# Designing a minibinder for ribosomal RNA large subunit methyltransferase H

A helical tyrosine stands out at this site on ribosomal RNA large subunit methyltransferase H from a Bacteroidales bacterium, offering a broad ring for a binder to lean on. Our starting design is a 79-residue minibinder. All structures and outcomes here are model predictions, and none comes from an experiment.

Target sequence: MKIRFVTVGKTVENYLVEACSEYEKRIKKYVQYEQIVLRDIKNAANLGFDQVKEQEAKMLEPYMAPSSYRIVLDEHGTEYTSVKFAEFVSKKMVSPGKDITFVIGGPYGLHPRILAMADCSLSLSKMTFSHQMVRLIFLEQLYRAFTIMRGEPYHHE

Starting binder: GAARREARRLFEDYFGSDDESGFDAVFMFFRVLPRNGYDFSEEELLEKFNRAFRTDFSLRSFRALRDAFFRYFFFDDHQ

Folding the sequences together gives this model.
């Protein structure tokens, strides 16, 4: 079983690149993990929001195969405490034997077509974040979920 | 500890929220900088913070939040 993390566009802030890499290294000690970074939309400044989202959707569709559990990050998705998120991930890793695919869209969010393909939606917080910061928050929460599953001292309640 | 509780109080005041994931995200923002040796100017740090959290804090209001979260990192977080 593999966890796949699909994102649109590269993280360009060096401090965020380093922080994300650190959490990815930690996650790889628990599970087979792959990050897939899709290219930025060319000439996005000359496109409307819906045009950018449509082009991102075309790039994302190949990664929305129903052979995996497809979880999109969306502000309207289900919110979990860290303990509940750990339970959610643990359940998906054991019972069905499918890979898990997490998807974050670009700065304008995900096209409705991609949202409709997902098996469920996840919200990290009621707060609004930049799409680059969302990646770091997600990776830290996923790592925290593994520490909770293993009873390790990272998470404190 | 006491530093975490102070940072939490300021977070709740500044964001109007008791969201645990949001608080942890703000702490993570301040934690990753010293661990990786980044030493941004106050103005750069504020710009990056406002971008990351979609806020528009002034430098004056930001300083209290920053100081509380750095105290939390240096006094309560020993990882």
């Amino acid at each position: 079983m593999k966890i796949r993390f699909v994102t649109v566009g590269k993280t360009v802030e060096n401090y965020l690149v380093e922080a994300c890499s650190e959490y990815e290294k930690r996650i790889k000690k628990y599970v087979q993990y792959e990050q897939i970074v899709l290219r930025d939309i060319k000439n996005a400044a000359n496109l409307g929001f819906d045009q950018v989202k449509e082009q991102e959707a075309k790039m994302l569709e190949p990664y929305m195969a129903p052979s995996s559990y497809r979880i999109v990050l969306d502000e309207h998705g289900t919110e979990y405490t860290s303990v509940k998120f750990a339970e959610f991930v643990s359940k998906k890793m054991v019972s069905p034997g499918k890979d898990i695919t997490f998807v974050i869209g670009g700065p304008y969010g995900l096209h409705p077509r991609i949202l409709a393909m997902a098996d469920c939606s996840l919200s990290l917080s009621k707060m609004t974040f930049s799409h680059q910061m969302v990646r770091l928050i997600f990776l830290e929460q996923l790592y925290r979920a593994f520490t909770i599953m293993r009873g390790e001292p990272y998470h404190h309640e | 500890g006491a530093a975490r509780r102070e940072a939490r109080r300021l977070f709740e005041d500044y964001f109007g929220s008791d969201d645990e994931s949001g608080f942890d995200a703000v702490f993570m923002f301040f934690r990753v900088l010293p661990r990786n040796g980044y030493d941004f100017s106050e103005e750069e740090l504020l710009e990056k913070f406002n971008r990351a959290f979609r806020t528009d804090f002034s430098l004056r209001s930001f300083r209290a939040l920053r100081d509380a979260f750095f105290r939390y990192f240096f006094f309560d977080d020993h990882q």

The tyrosine is target Y15, and binder F29, L33 and K48 are among its neighbors. The binder's helix 2 crosses a nonpolar patch around target L136 and I137. Binder helices 1 to 3 and their loops also meet the target loop from L124 to S130. Changes always refer to the binder, and each trial is compared with the running best.

## The face of helix 2

Trial 1, M28R/F29L/K48R, is expected to hurt badly. Beforehand, binder M28 rests on target L136, I137 and E140, while binder F29 and K48 touch target Y15. The variant has no reliable placement, possibly because arginine brings charge into a largely nonpolar patch.

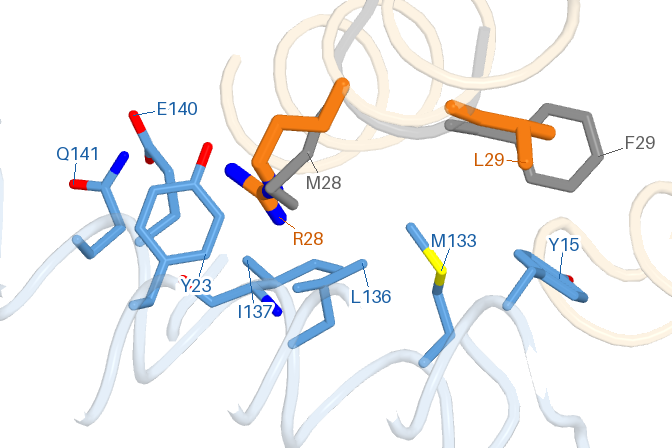
M28R/F29L overlaid on the earlier pose near target Y15, L136 and I137, with old side chains gray, new ones orange and target residues blue. The close-ups each come from a single predicted structure, whose polar contacts are dashed; the text counts only contacts that most of the models share.

In trial 2, F29N/R31I/F53M is also expected to hurt greatly. It removes the rings lying against target Y15 and F129, along with the arginine that hydrogen-bonds to target Y23 and Y154. Any of these losses could explain why no dependable complex emerges.

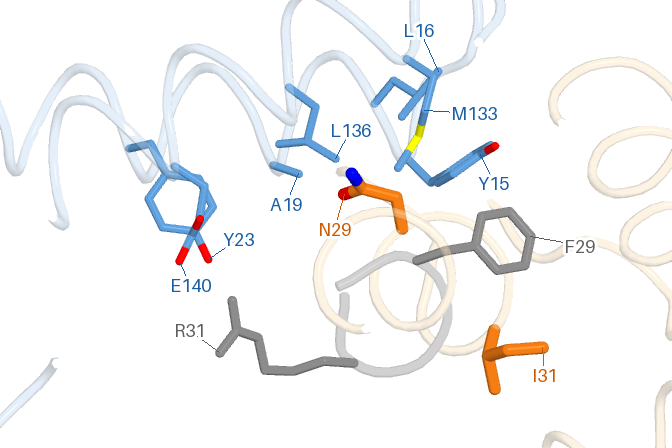
R31I and F29N superimposed on the earlier pose, near target Y15, Y23 and E140.

## Along the target loop

Trial 3 makes D19E/M28I/R54I, which is expected to help. In a binder loop, the longer E19 keeps the hydrogen bond to target S125 and adds one to the backbone of target K126. Binder I28 holds target L136 and E140 but loses I137, while binder I54 touches target F129 as well as T128. Glutamate's extra reach is a plausible benefit, though it is not isolated. All three changes enter the running best.

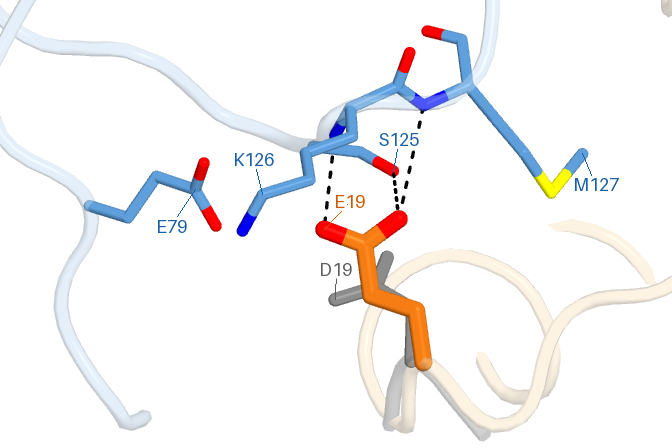
D19E beside target E79, S125, K126 and M127.

Little difference is expected from trial 4, N36Q/Y38K/I54R. Binder loop positions 36 and 38 have no lasting target contact in either design, and restoring R54 gives up target F129 while keeping T128. This suggests that I54 was not the main source of the previous gain. The running best stays.

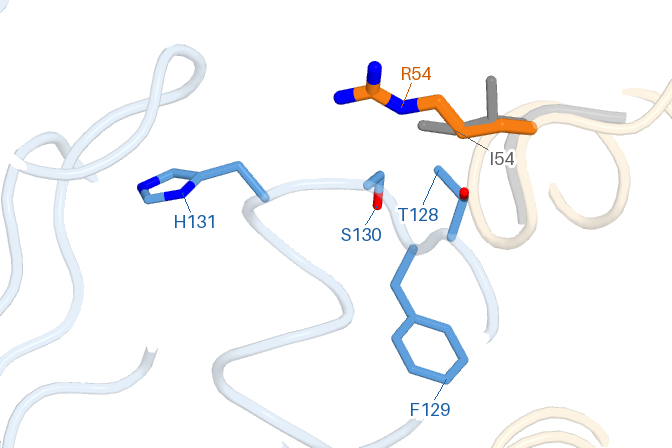
I54R next to target T128, F129 and S130.

Trial 5, S21T/A52L/Q79K, is expected to hurt and is not kept. Binder T21, in helix 2, adds packing against target L124 and Q141, and binder L52, in helix 3, reaches target Y15 and L16. The binder's terminal residue stays free. Elsewhere, binder F29, V32 and F53 lose target Y15, L136 and M127 respectively, so the added bulk may unseat its neighbors.

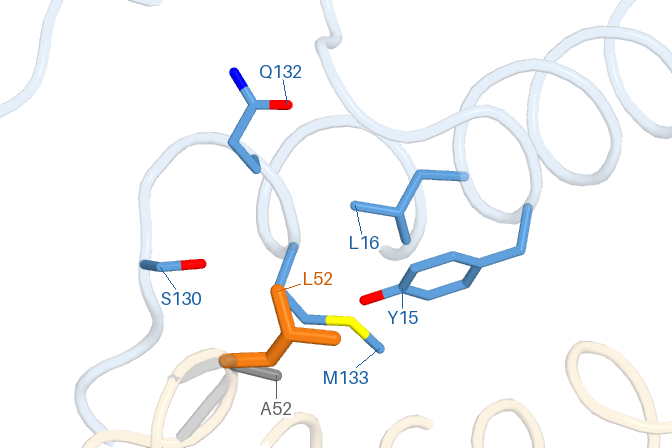
A52L among target Y15, L16, S130 and M133.

With S21G/G22E/R51Y, trial 6 is expected to hurt severely. It removes binder S21's hydroxyl near target S125 and the salt bridge from binder R51 to target E13. Binder G22 only grazes target S125 and M127, where a glutamate may not fit. The variant's position is too uncertain to check this.

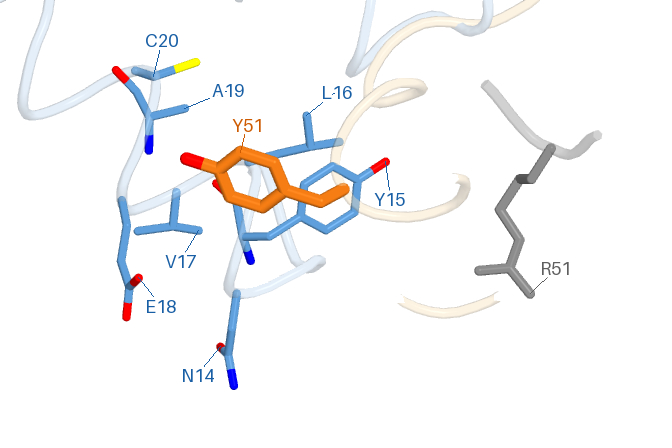
R51Y overlaid on the earlier pose, with target N14 through C20.

Trial 7 tries E19G/F53Y/D76H and is expected to hurt a great deal. Glycine removes the side chain that meets target S125 and K126, and tyrosine adds a hydroxyl to a ring lying on nonpolar target M127 and F129. Binder D76, in helix 4, has no stable contact to lose. No trustworthy pose is available to separate these effects.

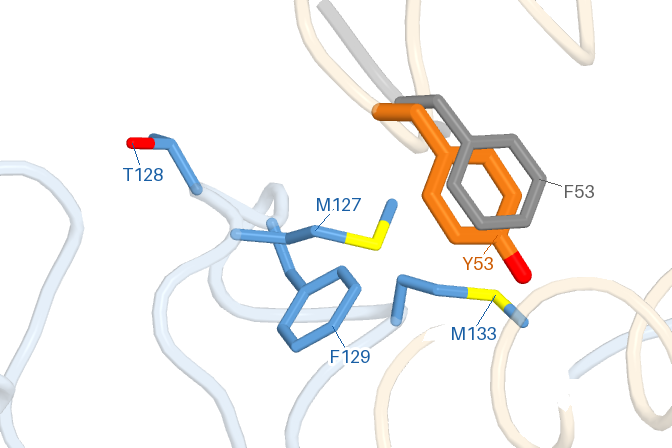
F53Y with target M127, F129 and M133.

F11Y/E19L/D76Y, trial 8, is likewise expected to hurt badly. Binder Y11, in helix 1, still touches target M127, and binder Y76 newly reaches target Y154 and H156. Binder L19 lies against target K126, but the hydrogen bonds to the target loop are gone. The new contacts apparently cannot make up for that loss.

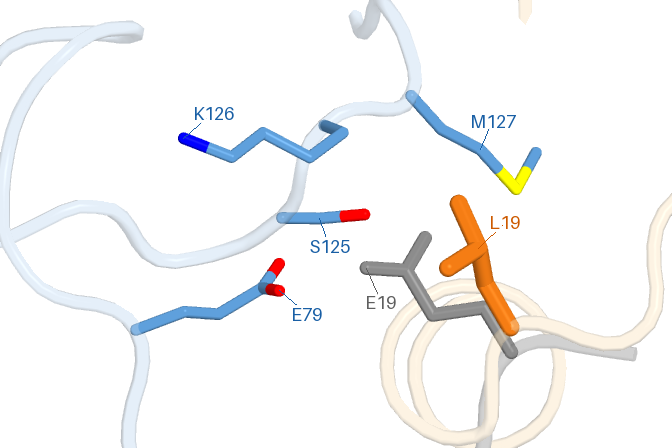
E19L beside target S125, K126 and M127.

## Where helices 2 and 3 meet the target

Trial 9, S21Q/V32F/A52H, is expected to hurt sharply. Binder Q21 trades hydrogen bonds with target L124 and S125 for one with the target Y80 backbone. Binder F32 leaves target L136 for E22 and Y23, and binder H52 adds hydrogen bonds to target Y15 and S130. Binder E19 and F53 each lose some packing on the target loop, suggesting that the larger residues shift the fit.

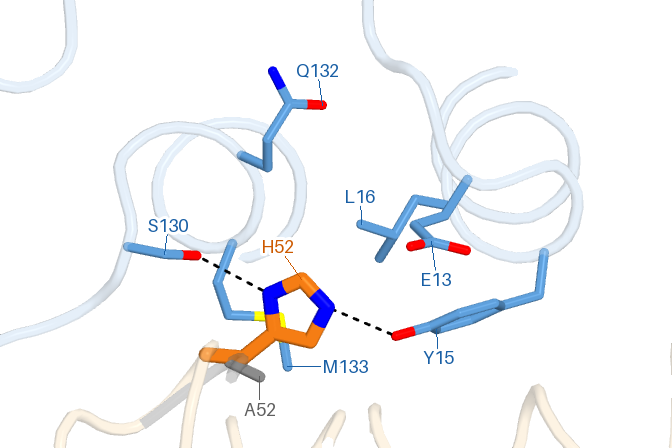
A52H among target Y15, S130 and M133.

In trial 10, F29M/R51K/D76T is expected to hurt. Binder M29 touches target Y15 and M133 as F29 does in the running best, binder K51 keeps the salt bridge to target E13, and binder position 76 stays unengaged. The contacts do not explain the decline.

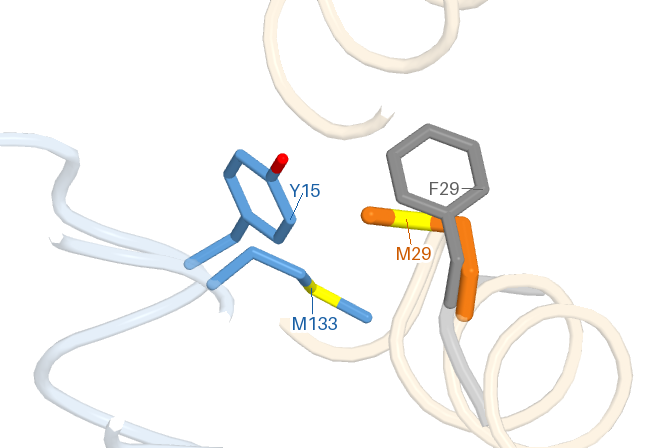
F29M against target Y15 and M133.

Trial 11 combines I28T/A52M/D76Y and is expected to hurt greatly. Threonine offers less nonpolar surface to target L136, and methionine may crowd the spot where binder A52 forms a backbone hydrogen bond with target S130. Binder D76 had no regular partner. The new arrangement is unresolved.

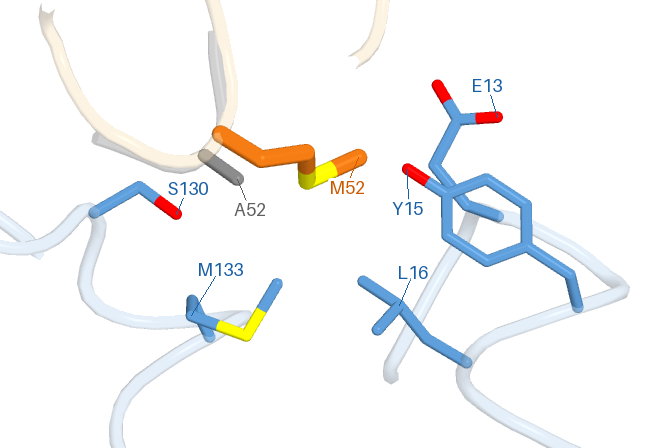
A52M near target Y15, L16, S130 and M133.

F29N/A52T/Q79T is expected to hurt severely in trial 12. The binder's terminus was free, but binder F29 and A52 both lay against target M133. Polar replacements probably suit that greasy side chain poorly, although the variant cannot be placed with confidence.

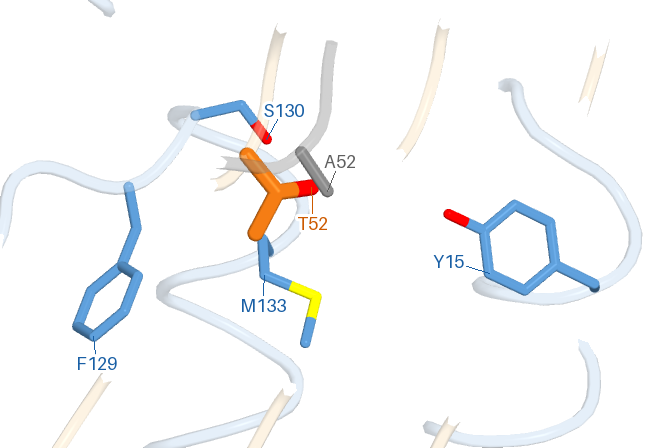
A52T superimposed on the earlier pose, near target Y15, S130 and M133.

## The polar edges and the nonpolar center

Trial 13, E19I/K48G/Q79Y, is expected to hurt badly. Besides altering the free terminus, it removes binder E19's hydrogen-bonding group and binder K48's side chain, which pairs with target E13 and leans on target Y15. Glycine may also loosen helix 3. No clear binding mode is predicted.

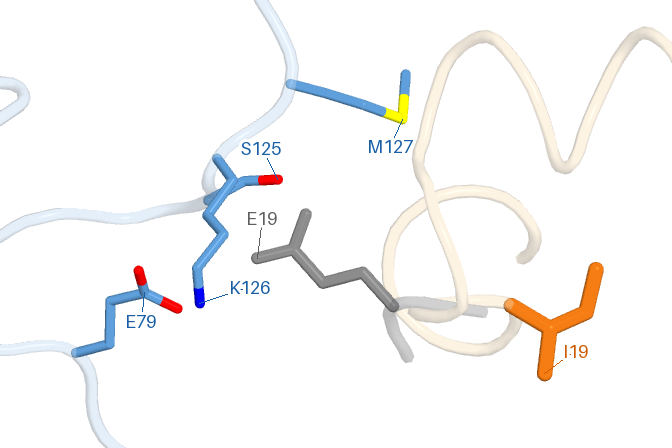
E19I overlaid on the earlier pose, beside target S125 and K126.

For trial 14, G22T/F29E/P34V is expected to hurt a great deal. Binder position 22 gains bulk beside the target loop, and a charge replaces the ring on target Y15 and M133. Binder P34 has no consistent contact but may shape its own loop. With the pose uncertain, each remains a possible cause.

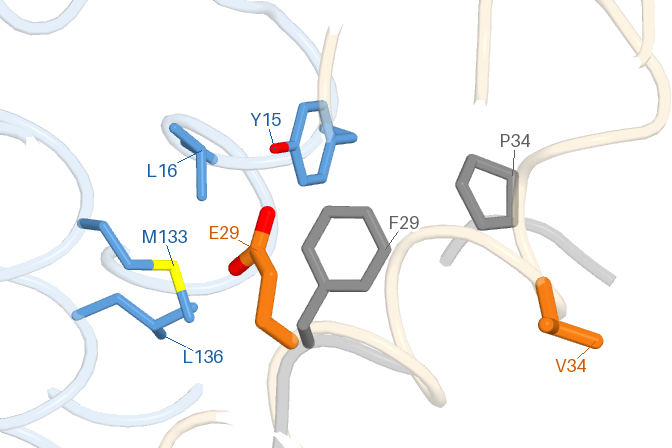
F29E/P34V placed on the earlier pose, with target Y15, M133 and L136.

Trial 15 makes E19Y/A25G/I54L, which is expected to hurt heavily. It replaces the glutamate at target S125 and K126, deletes a helix 2 methyl group resting on target F129 and I137, and reshapes the side chain on target T128 and F129. Lost hydrogen bonds or a less stable helix could explain why the model finds no settled complex.

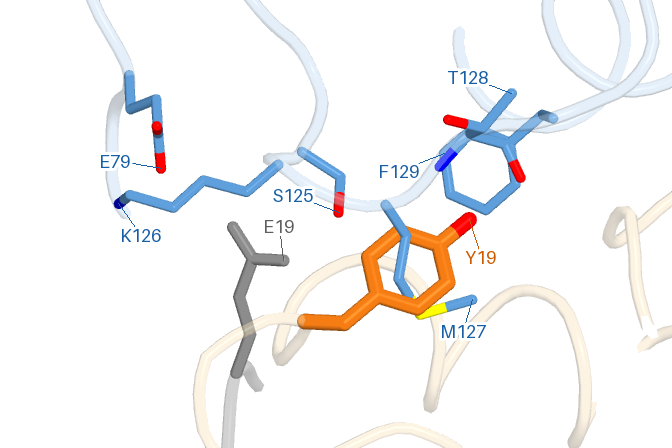
E19Y overlaid on the earlier pose, near target E79, S125 and K126.

In trial 16, I28L/F53W/D76G is expected to hurt badly. Binder L28 touches target Y23 and E140 but not L136, and the larger binder W53 keeps target F129 while swapping M127 for M133. Binder position 76 remains off the interface, and binder S21 loses its hold on target S125. The fit seems disturbed, but this trial cannot say by which change.

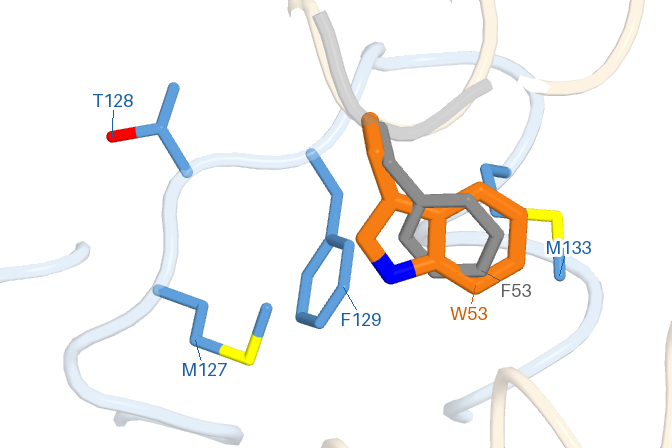
F53W among target M127, F129 and M133.

E19D/S21F/R51Y, trial 17, is expected to hurt greatly. Binder D19 retains the hydrogen bonds to target S125 and K126, so the latter does not strictly require glutamate's length. Binder F21 exchanges its hydrogen bonds for packing on target Y80, T81, L124 and Q141, and binder Y51 leaves target E13 for S130. Trading polar partners for bulky contacts is the likelier problem.

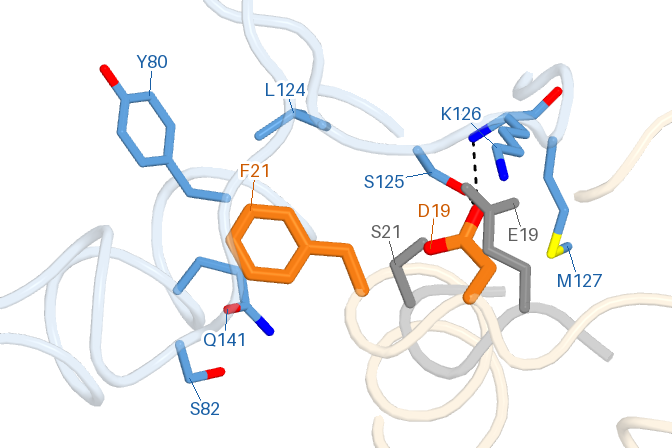
E19D/S21F with target Y80, L124, S125, K126 and Q141.

Trial 18, G1S/I28L/D77R, is expected to help. Binder L28 keeps target L136 and E140 and adds Y23 and I137, while binder V32 gains target Y15 and binder F53 loses target M127. Binder positions 1 and 77 make no persistent contact before or after. Leucine's fuller fit is thus the likeliest explanation, though unproven, and it points to F53W or D76G as the trouble in trial 16. All three changes are kept.

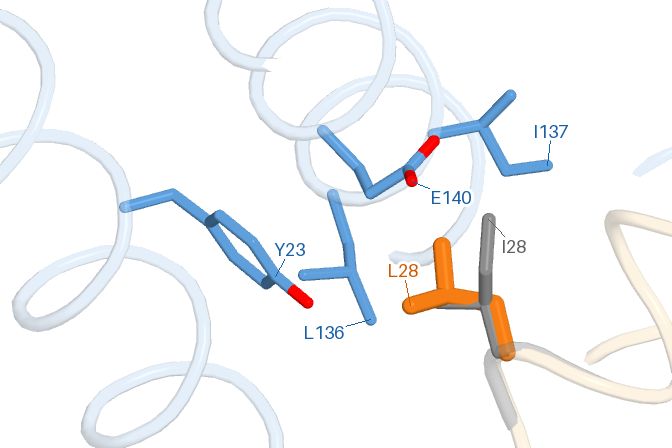
I28L among target Y23, L136, I137 and E140.

## The whole interface

The best design overall is that of trial 18, which carries G1S/D19E/M28L/R54I/D77R relative to the start. Together these changes are expected to help greatly, and the interface is predicted with confidence.

Final binder: SAARREARRLFEDYFGSDEESGFDAVFLFFRVLPRNGYDFSEEELLEKFNRAFITDFSLRSFRALRDAFFRYFFFDRHQ

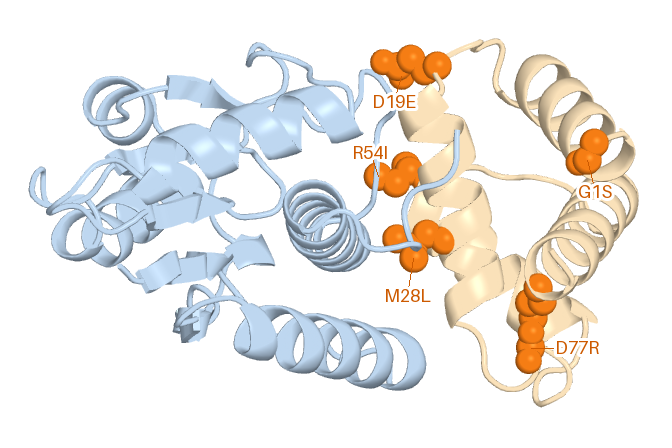
The final complex, with the target pale blue, the binder pale orange and side chains that differ from the start as orange spheres.

Because changes always came in groups, each position's preference is an inference. At the center, the predictions favor a closely fitted nonpolar face: binder L28 on target Y23, L136 and I137, and binder F29, V32 and L33 around target Y15. Along the target loop, they favor binder F11 and F15 on target M127 and binder F53 on target F129, while binder position 54 accepts isoleucine or arginine.

At the edges, the predictions favor specific polar partners. These are acidic binder E19 at target S125 and K126, the small hydroxyl of binder S21 at target S125, binder R31 at target E140 and Y154, and basic binder K48 and R51 at target E13.

They also favor keeping binder G22, A25 and A52 small, with A52 bonded backbone to backbone with target S130. They disfavor extra bulk at binder positions 21, 22, 52 and 53, polar or charged side chains at 28 and 29, and loss of the acid at 19, even when the variant gains contacts elsewhere.